A small helical serine, surrounded by leucines and tyrosines, sits at the heart of the modelled binding site on this target, an HTH LytTR-type domain-containing protein from Bacteroides. The binder is a 119-residue nanobody, numbered sequentially along its chain. All structures and binding effects here are computed predictions, not experimental findings.

Target sequence: MNNQNINIEHCDQTQITQNQESIFLYTTITGSLQLIHLEEIGYFRYNSKSKLWEAMLSNKHTLILKRNTNSQKILSLHPYLLQISQSYIINISYLASIEDNNCVLLPPFNDAELLQVSKSFMKKLKEKYPCL

Starting nanobody: EVQLVESGGGVVQPGGSLRLSCAASGFTFSSYFMSWVRQAPGKGPEWVSRIFPRSGLTYYADSVKGRFTISRDNSKNTLYLQMNSLRPEDTALYYCARWRVSKLRIDSSSQGTLVTVSS

Predicted complex (target, then binder):
């Protein structure tokens, strides 16, 4: 094996095999627990004015999450949720690529706002994904 | 060596159906996200569909939702795209691609099979 093939094999292992499809969110709009499927969520955004996290959905609606929801609680909902900055958590199942620190997402999120990986989170991301 | 070899392309009339296959080898097929991508003449690549490794959870572009079905047979290392109700705008080179969680990108793709929808 040449060095290139060895590097590919060491980095080739899939680290996330969980396939739970349902995510339960507390919302401020309804005041209730809401069932959301993983494929409905493109990313989460922290709204600094309201100080609340929001889920950006594939149907172009926004769910406003309950006060006291923090990033760690959101990340615990599914292993495909990846924090890229203090204000953004993406669903990697919609991730096409990361280009010049920008996350390029698949439709319907291809026209999403600028989803840039911050310097400190890029360091954490490279530790989790060393072949990035 | 990773190989992705597709088949099933051809010429079909509007309203017709085709089934594309993509045979995979050289990697643990069941552990990867797989996608279909198409490229129409003179246009850039357009993502069509993606399927999860184990669960078979599926995602579709709006332009094909309800008409196309992605599936996988992990025992045969084969990815499928069933295309129904085909339209002239579906004319494109279709290829399958492996998306790698460890790299957060597509790292392997097939050469493509041409689908032409015309009367």
């Amino acid at each position: 094996m040449n060095n290139q093939n060895i590097n590919i094999e060491h980095c080739d292992q899939t680290q996330i095999t969980q396939n739970q499809e349902s995510i339960f969110l507390y919302t401020t709009i309804t005041g209730s627990l809401q069932l959301i499927h993983l494929e409905e969520i493109g990313y989460f955004r922290y709204n600094s004015k309201s100080k609340l996290w929001e889920a950006m959905l594939s149907n172009k609606h926004t769910l406003i999450l309950k006060r006291n929801t923090n990033s760690q609680k959101i990340l615990s909902l599914h292993p495909y949720l990846l924090q890229i900055s203090q204000s953004y958590i993406i669903n990697i199942s919609y991730l096409a690529s990361i280009e010049d620190n920008n996350c390029v997402l698949l439709p319907p999120f291809n026209d999403a706002e600028l989803l840039q990986v911050s310097k400190s989170f890029m360091k954490k991301l490279k530790e989790k994904y060393p072949c990035l | 060596e990773v190989q992705l070899v597709e088949s099933g392309g051809g010429v079909v009339q509007p309203g017709g159906s085709l089934r594309l296959s993509c045979a995979a080898s050289g990697f643990t097929f069941s552990s990867y996200f797989m996608s279909w991508v198409r490229q129409a003449p003179g246009k850039g690549p357009e993502w069509v569909s993606r399927i999860f490794p184990r669960s078979g959870l599926t995602y579709y572009a709006d332009s094909v939702k309800g008409r196309f079905t992605i599936s996988r047979d992990n025992s045969k290392n084969t990815l499928y795209l069933q295309m129904n109700s085909l339209r002239p705008e579906d004319t494109a080179l279709y290829y399958c691609a492996r998306w790698r969680v460890s790299k957060l990108r597509i790292d392997s793709s097939s050469q493509g099979t041409l689908v032409t929808v015309s009367s």

Each trial alters the template, meaning the best design so far, which is initially the starting nanobody.

## Trial 1: R50P, P53T, Y59P

Modelling places this variant far below the template. Binder R50 normally hydrogen-bonds to the backbone of target S93, the central serine, and L95, while binder Y59 lies against target E39, S93 and Y94 and bonds to S93. Proline cannot supply those bonds and may distort the nanobody, which could explain why the variant has no reliable placement.

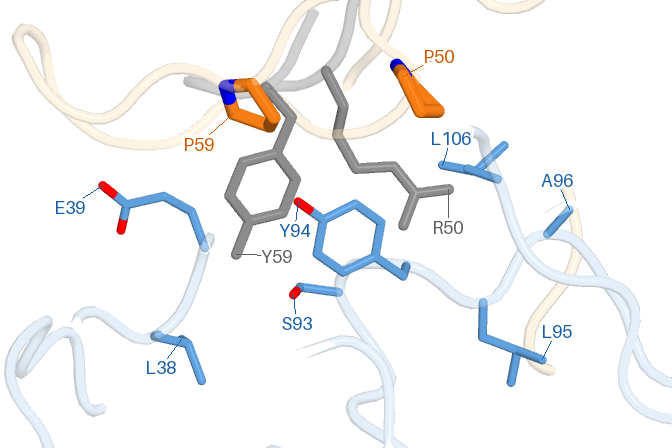
R50P and Y59P are overlaid on the template's pose, with old side chains gray, new ones orange, and target residues including S93, Y94 and L95 blue. These views use one predicted model apiece and draw its polar contacts as dashes; the discussion ignores those that don't recur across predictions.

## Trial 2: Y32H, Y59I, L104W

Predicted binding moves sharply downward. The template's L104 nestles among target I92, L95, L125, Y129 and L132. Tryptophan may be too bulky for that hydrophobic patch, though the binder also gives up Y59's hydroxyl, and its new contacts are uncertain.

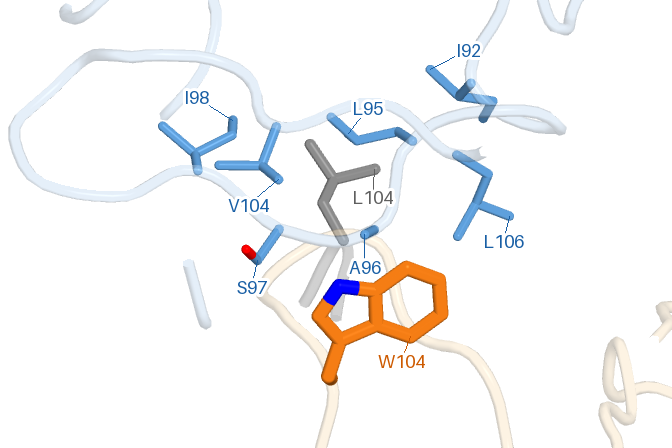
L104W is overlaid on the template's pose near target I92, L95 and I98.

## Trial 3: F33G, R54E, Y59W

This variant's computed affinity is lower than the template's. Binder F33 rests against target Y80 and S93, and glycine removes that ring entirely. Lost packing is a plausible cause, but no dependable pose emerges to confirm it.

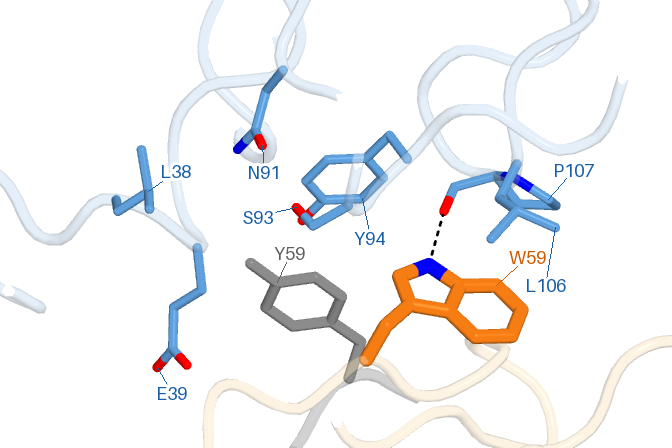
Y59W is shown with target E39, S93 and Y94.

## Trial 4: F33Y, F52N, K103V

These substitutions make for a worse predicted binder. The template's F52 covers target L38, Y80 and S93. Small, polar asparagine probably suits this largely nonpolar surface less well, although the variant's position is unresolved.

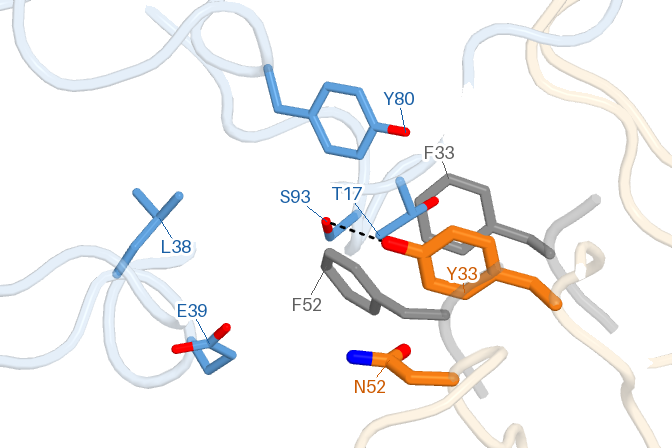
F33Y and F52N are shown with target L38, Y80 and S93.

## Trial 5: R54G, L57R, K103S

This binder is a much weaker predicted hit than the template. Beforehand, binder R54 bonds to the target's T17 backbone, while binder L57 and K103 touch target E39 and C131 respectively. Arginine near acidic E39 looks attractive, yet the model finds no convincing arrangement for this combination.

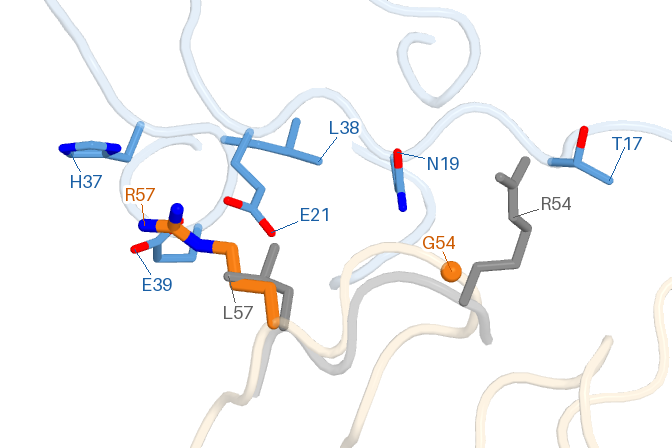
L57R and R54G are overlaid on the template's pose near target T17 and E39.

## Trial 6: R54K, K103R, R105T

The prediction ranks this variant far below the template and leaves its placement uncertain. Two substitutions preserve charge, and binder R105 only grazes the target. Lysine may miss the bond from binder R54 to target T17, but the contacts do not readily explain so large a drop.

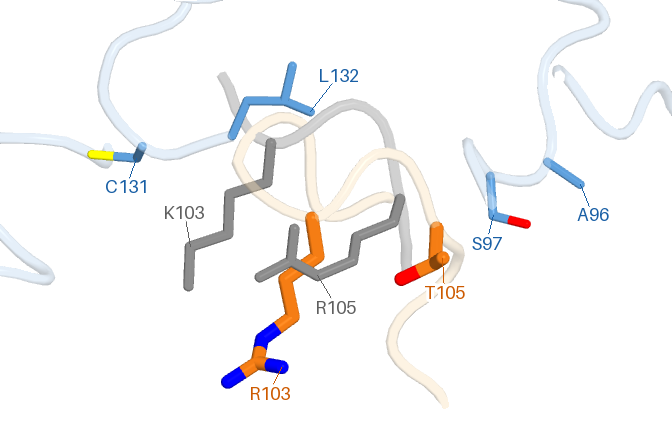
K103R and R105T are overlaid on the template's pose near target A96, C131 and L132.

## Trial 7: R54S, S102E, I106T

Per the model, binding moves downward. Binder R54 and S102 originally bond to the backbone of target T17 and C11. Glutamate cannot donate a hydrogen bond as serine can and might repel target D12, though without a settled pose this remains conjecture.

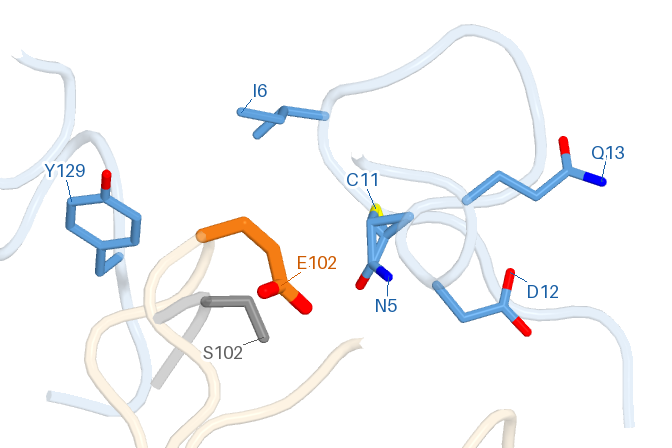
S102E is shown with target C11, D12 and Q13.

## Trial 8: S55N, Y59N, S102F

Expected affinity is far lower than the template's. The binder loses the hydroxyls of Y59 and S102, residues that bond to target S93 and C11, and alters S55, which touches target N19. Any of these could matter, and no replacement contacts can be assigned.

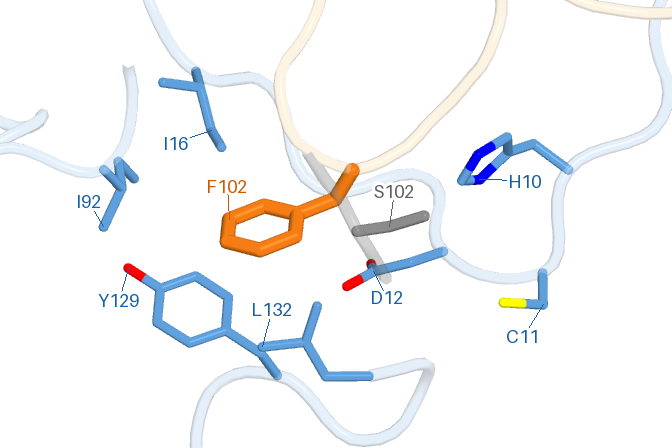
S102F is shown with target C11, D12 and Y129.

## Trial 9: R54Y, S55H, R98K

These substitutions make for a far worse binder in the model, with no trustworthy pose. Binder R54 and S55 lie against target T17 and N19, where two rings may fit poorly. Binder R98 has no consistent target contact in this template.

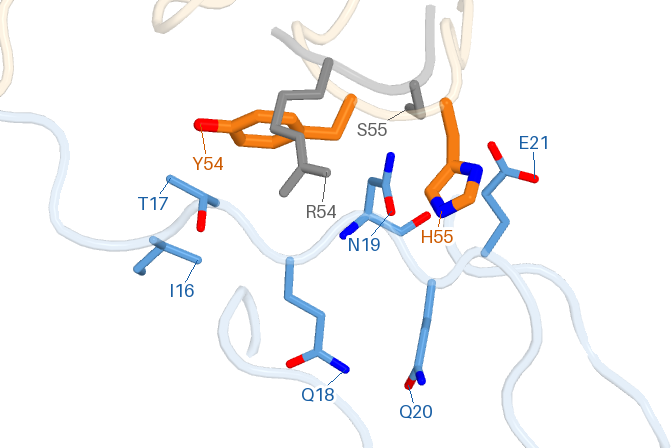
R54Y and S55H are overlaid on the template's pose near target T17 and N19.

## Trial 10: F52M, Y59M, K103W

This binder is a stronger predicted hit and becomes the template. Its M52 keeps target Y80 and S93 but loses L38. Its M59 keeps target S93 and Y94, giving up the E39 contact and the S93 hydrogen bond, while its W103 still meets target C131.

Elsewhere, binder R50 gains a bond to the target's I92 backbone, and binder L104 loses target L125. Flexible methionine may settle more comfortably around the central serine, but no single substitution can take the credit.

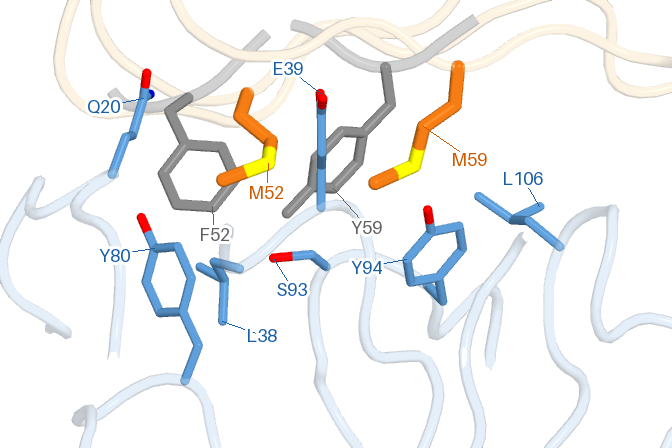
Y59M and F52M are shown with target Y80, S93 and Y94.

## Trial 11: M52F, R100N, W103K

Modelling places this variant above the template, so it is carried forward. The restored binder F52 and K103 touch the same partners as the residues they replace. Binder position 100 trades a salt bridge with target D12 for a hydrogen bond to the target's C11 backbone, and binder R98 now pairs with D12.

The shorter asparagine may let the nanobody engage both the charge and the backbone of this loop. There are apparent costs: acidic binder D107 now lies near target D12, and binder R50 loses its bond to target I92.

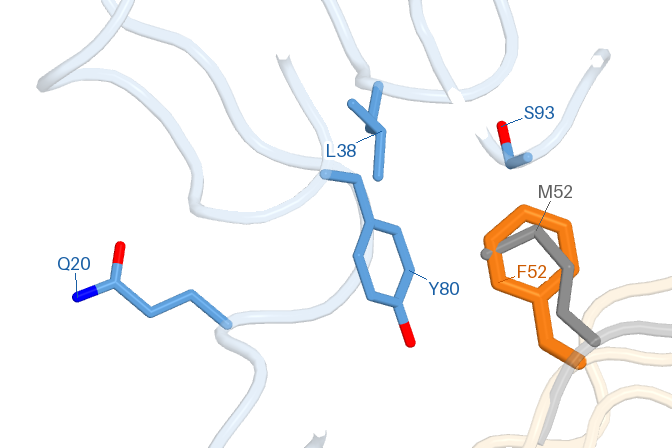
M52F is shown with target L38, Y80 and S93.

## Trial 12: F33P, R54K, K103S

Predicted binding falls steeply from the new template. Binder P33 loses the phenylalanine's contacts with target Y80 and S93, binder K54 finds no lasting partner, and binder S103 still touches target C131. The pose shifts, and binder W99 now leans on target A96 but loses its backbone bonds to L95 and A96. The F33 ring may therefore help position its neighbours.

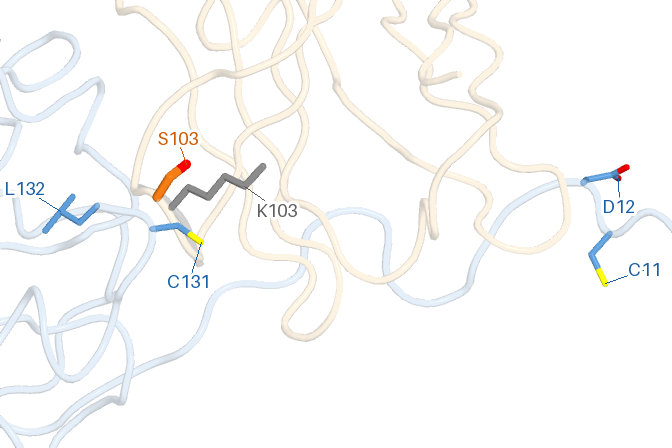
K103S is shown with target C131 and L132.

## Trial 13: M59Y, N100R, K103S

Computed affinity is far lower than the template's. Binder M59, against target S93 and Y94, and binder N100, bonded to target C11, both revert, leaving the starting sequence plus K103S and no reliable pose. The reversions plausibly explain the fall, though the serine may contribute.

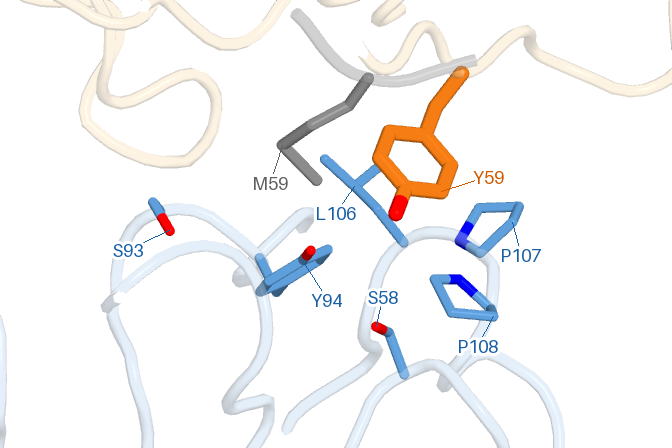
M59Y is shown with target S93, Y94 and L106.

## Trial 14: V101L, L104H, R105Y

These substitutions make for a far worse predicted binder. The template's V101 touches target T14, and its L104 sits among target I92, L95, Y129 and L132. Histidine is probably too polar for that patch, although its actual contacts are unresolved.

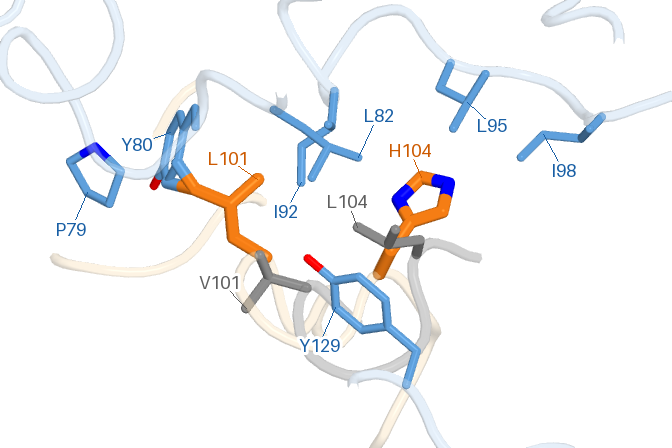
L104H and V101L are shown with target Y80, I92, L95 and Y129.

## Trial 15: Y32I, P53Y, L104R

This binder is a much weaker modelled hit, with no clear docking position. The template's Y32 bonds to the target's D12 backbone, which an isoleucine side chain cannot do. Arginine at binder position 104 would also bring charge into hydrophobic surroundings, a likely penalty.

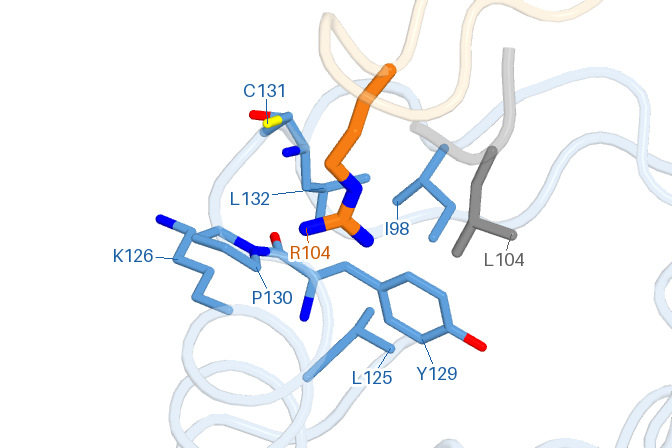
L104R is overlaid on the template's pose near target L125, Y129 and L132.

## Trial 16: R54Y, S102I, L104V

The prediction puts this variant far below the template. Binder S102 bonds to the target's Q13 backbone, and isoleucine lacks its hydroxyl. Valine keeps binder position 104 hydrophobic but may be too short to fill the patch. An uncertain pose leaves both explanations tentative.

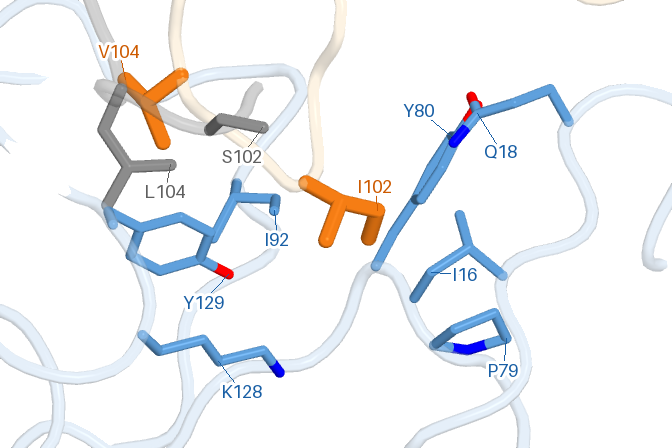
L104V and S102I are shown with target I16, I92 and Y129.

## Trial 17: R50A, F52L, P53T

Per the model, binding drops sharply. Alanine cannot reproduce binder R50's bonds to target S93 and L95, and leucine replaces the ring against target Y80, which binder P53 merely brushes. Losing the arginine may matter, as in trial 1, but both variants also carry P53T and neither docks convincingly.

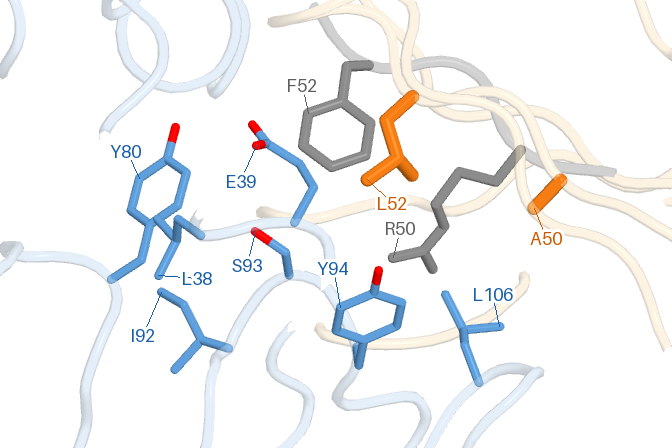
F52L and R50A are shown with target Y80, S93 and L106.

## What the predictions favor

The best design comes from trial 11. It differs from the start only by Y59M and R100N, which together give far better predicted binding.

Final nanobody: EVQLVESGGGVVQPGGSLRLSCAASGFTFSSYFMSWVRQAPGKGPEWVSRIFPRSGLTMYADSVKGRFTISRDNSKNTLYLQMNSLRPEDTALYYCARWNVSKLRIDSSSQGTLVTVSS

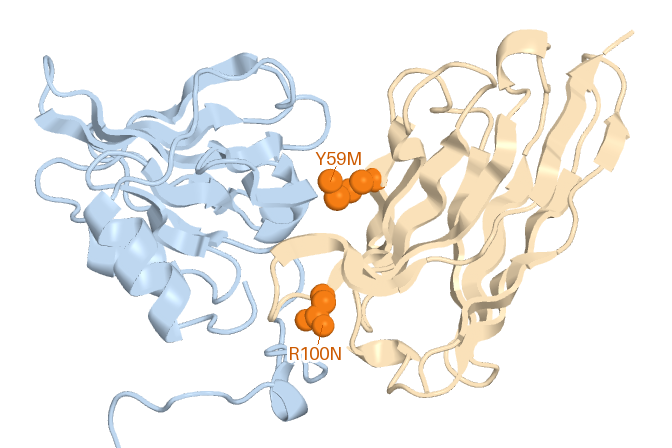
The whole final complex shows the target in pale blue and the binder in pale orange, with the Y59M and R100N side chains as orange spheres.

Around target S93, the predictions favor nonpolar cover: phenylalanine at binder position 33, phenylalanine or methionine at 52, and methionine at 59, with binder W47 against target L106 and P107. Binder R50 and W99 supply hydrogen bonds to the nearby target backbone. Along target C11 to Q13, the favored binder residues are small, polar N100 and S102, hydrogen-bonding Y32, and R98 to meet the charge of target D12. The hydrophobic patch around target I92 and Y129 appears to suit leucine at binder position 104.

Because substitutions come in groups, the cautions are inferences. The predictions disfavor removing binder R50 or the F33 ring, placing proline at contact positions, putting bulky or acidic residues at 102, and making 104 larger, smaller, polar or charged.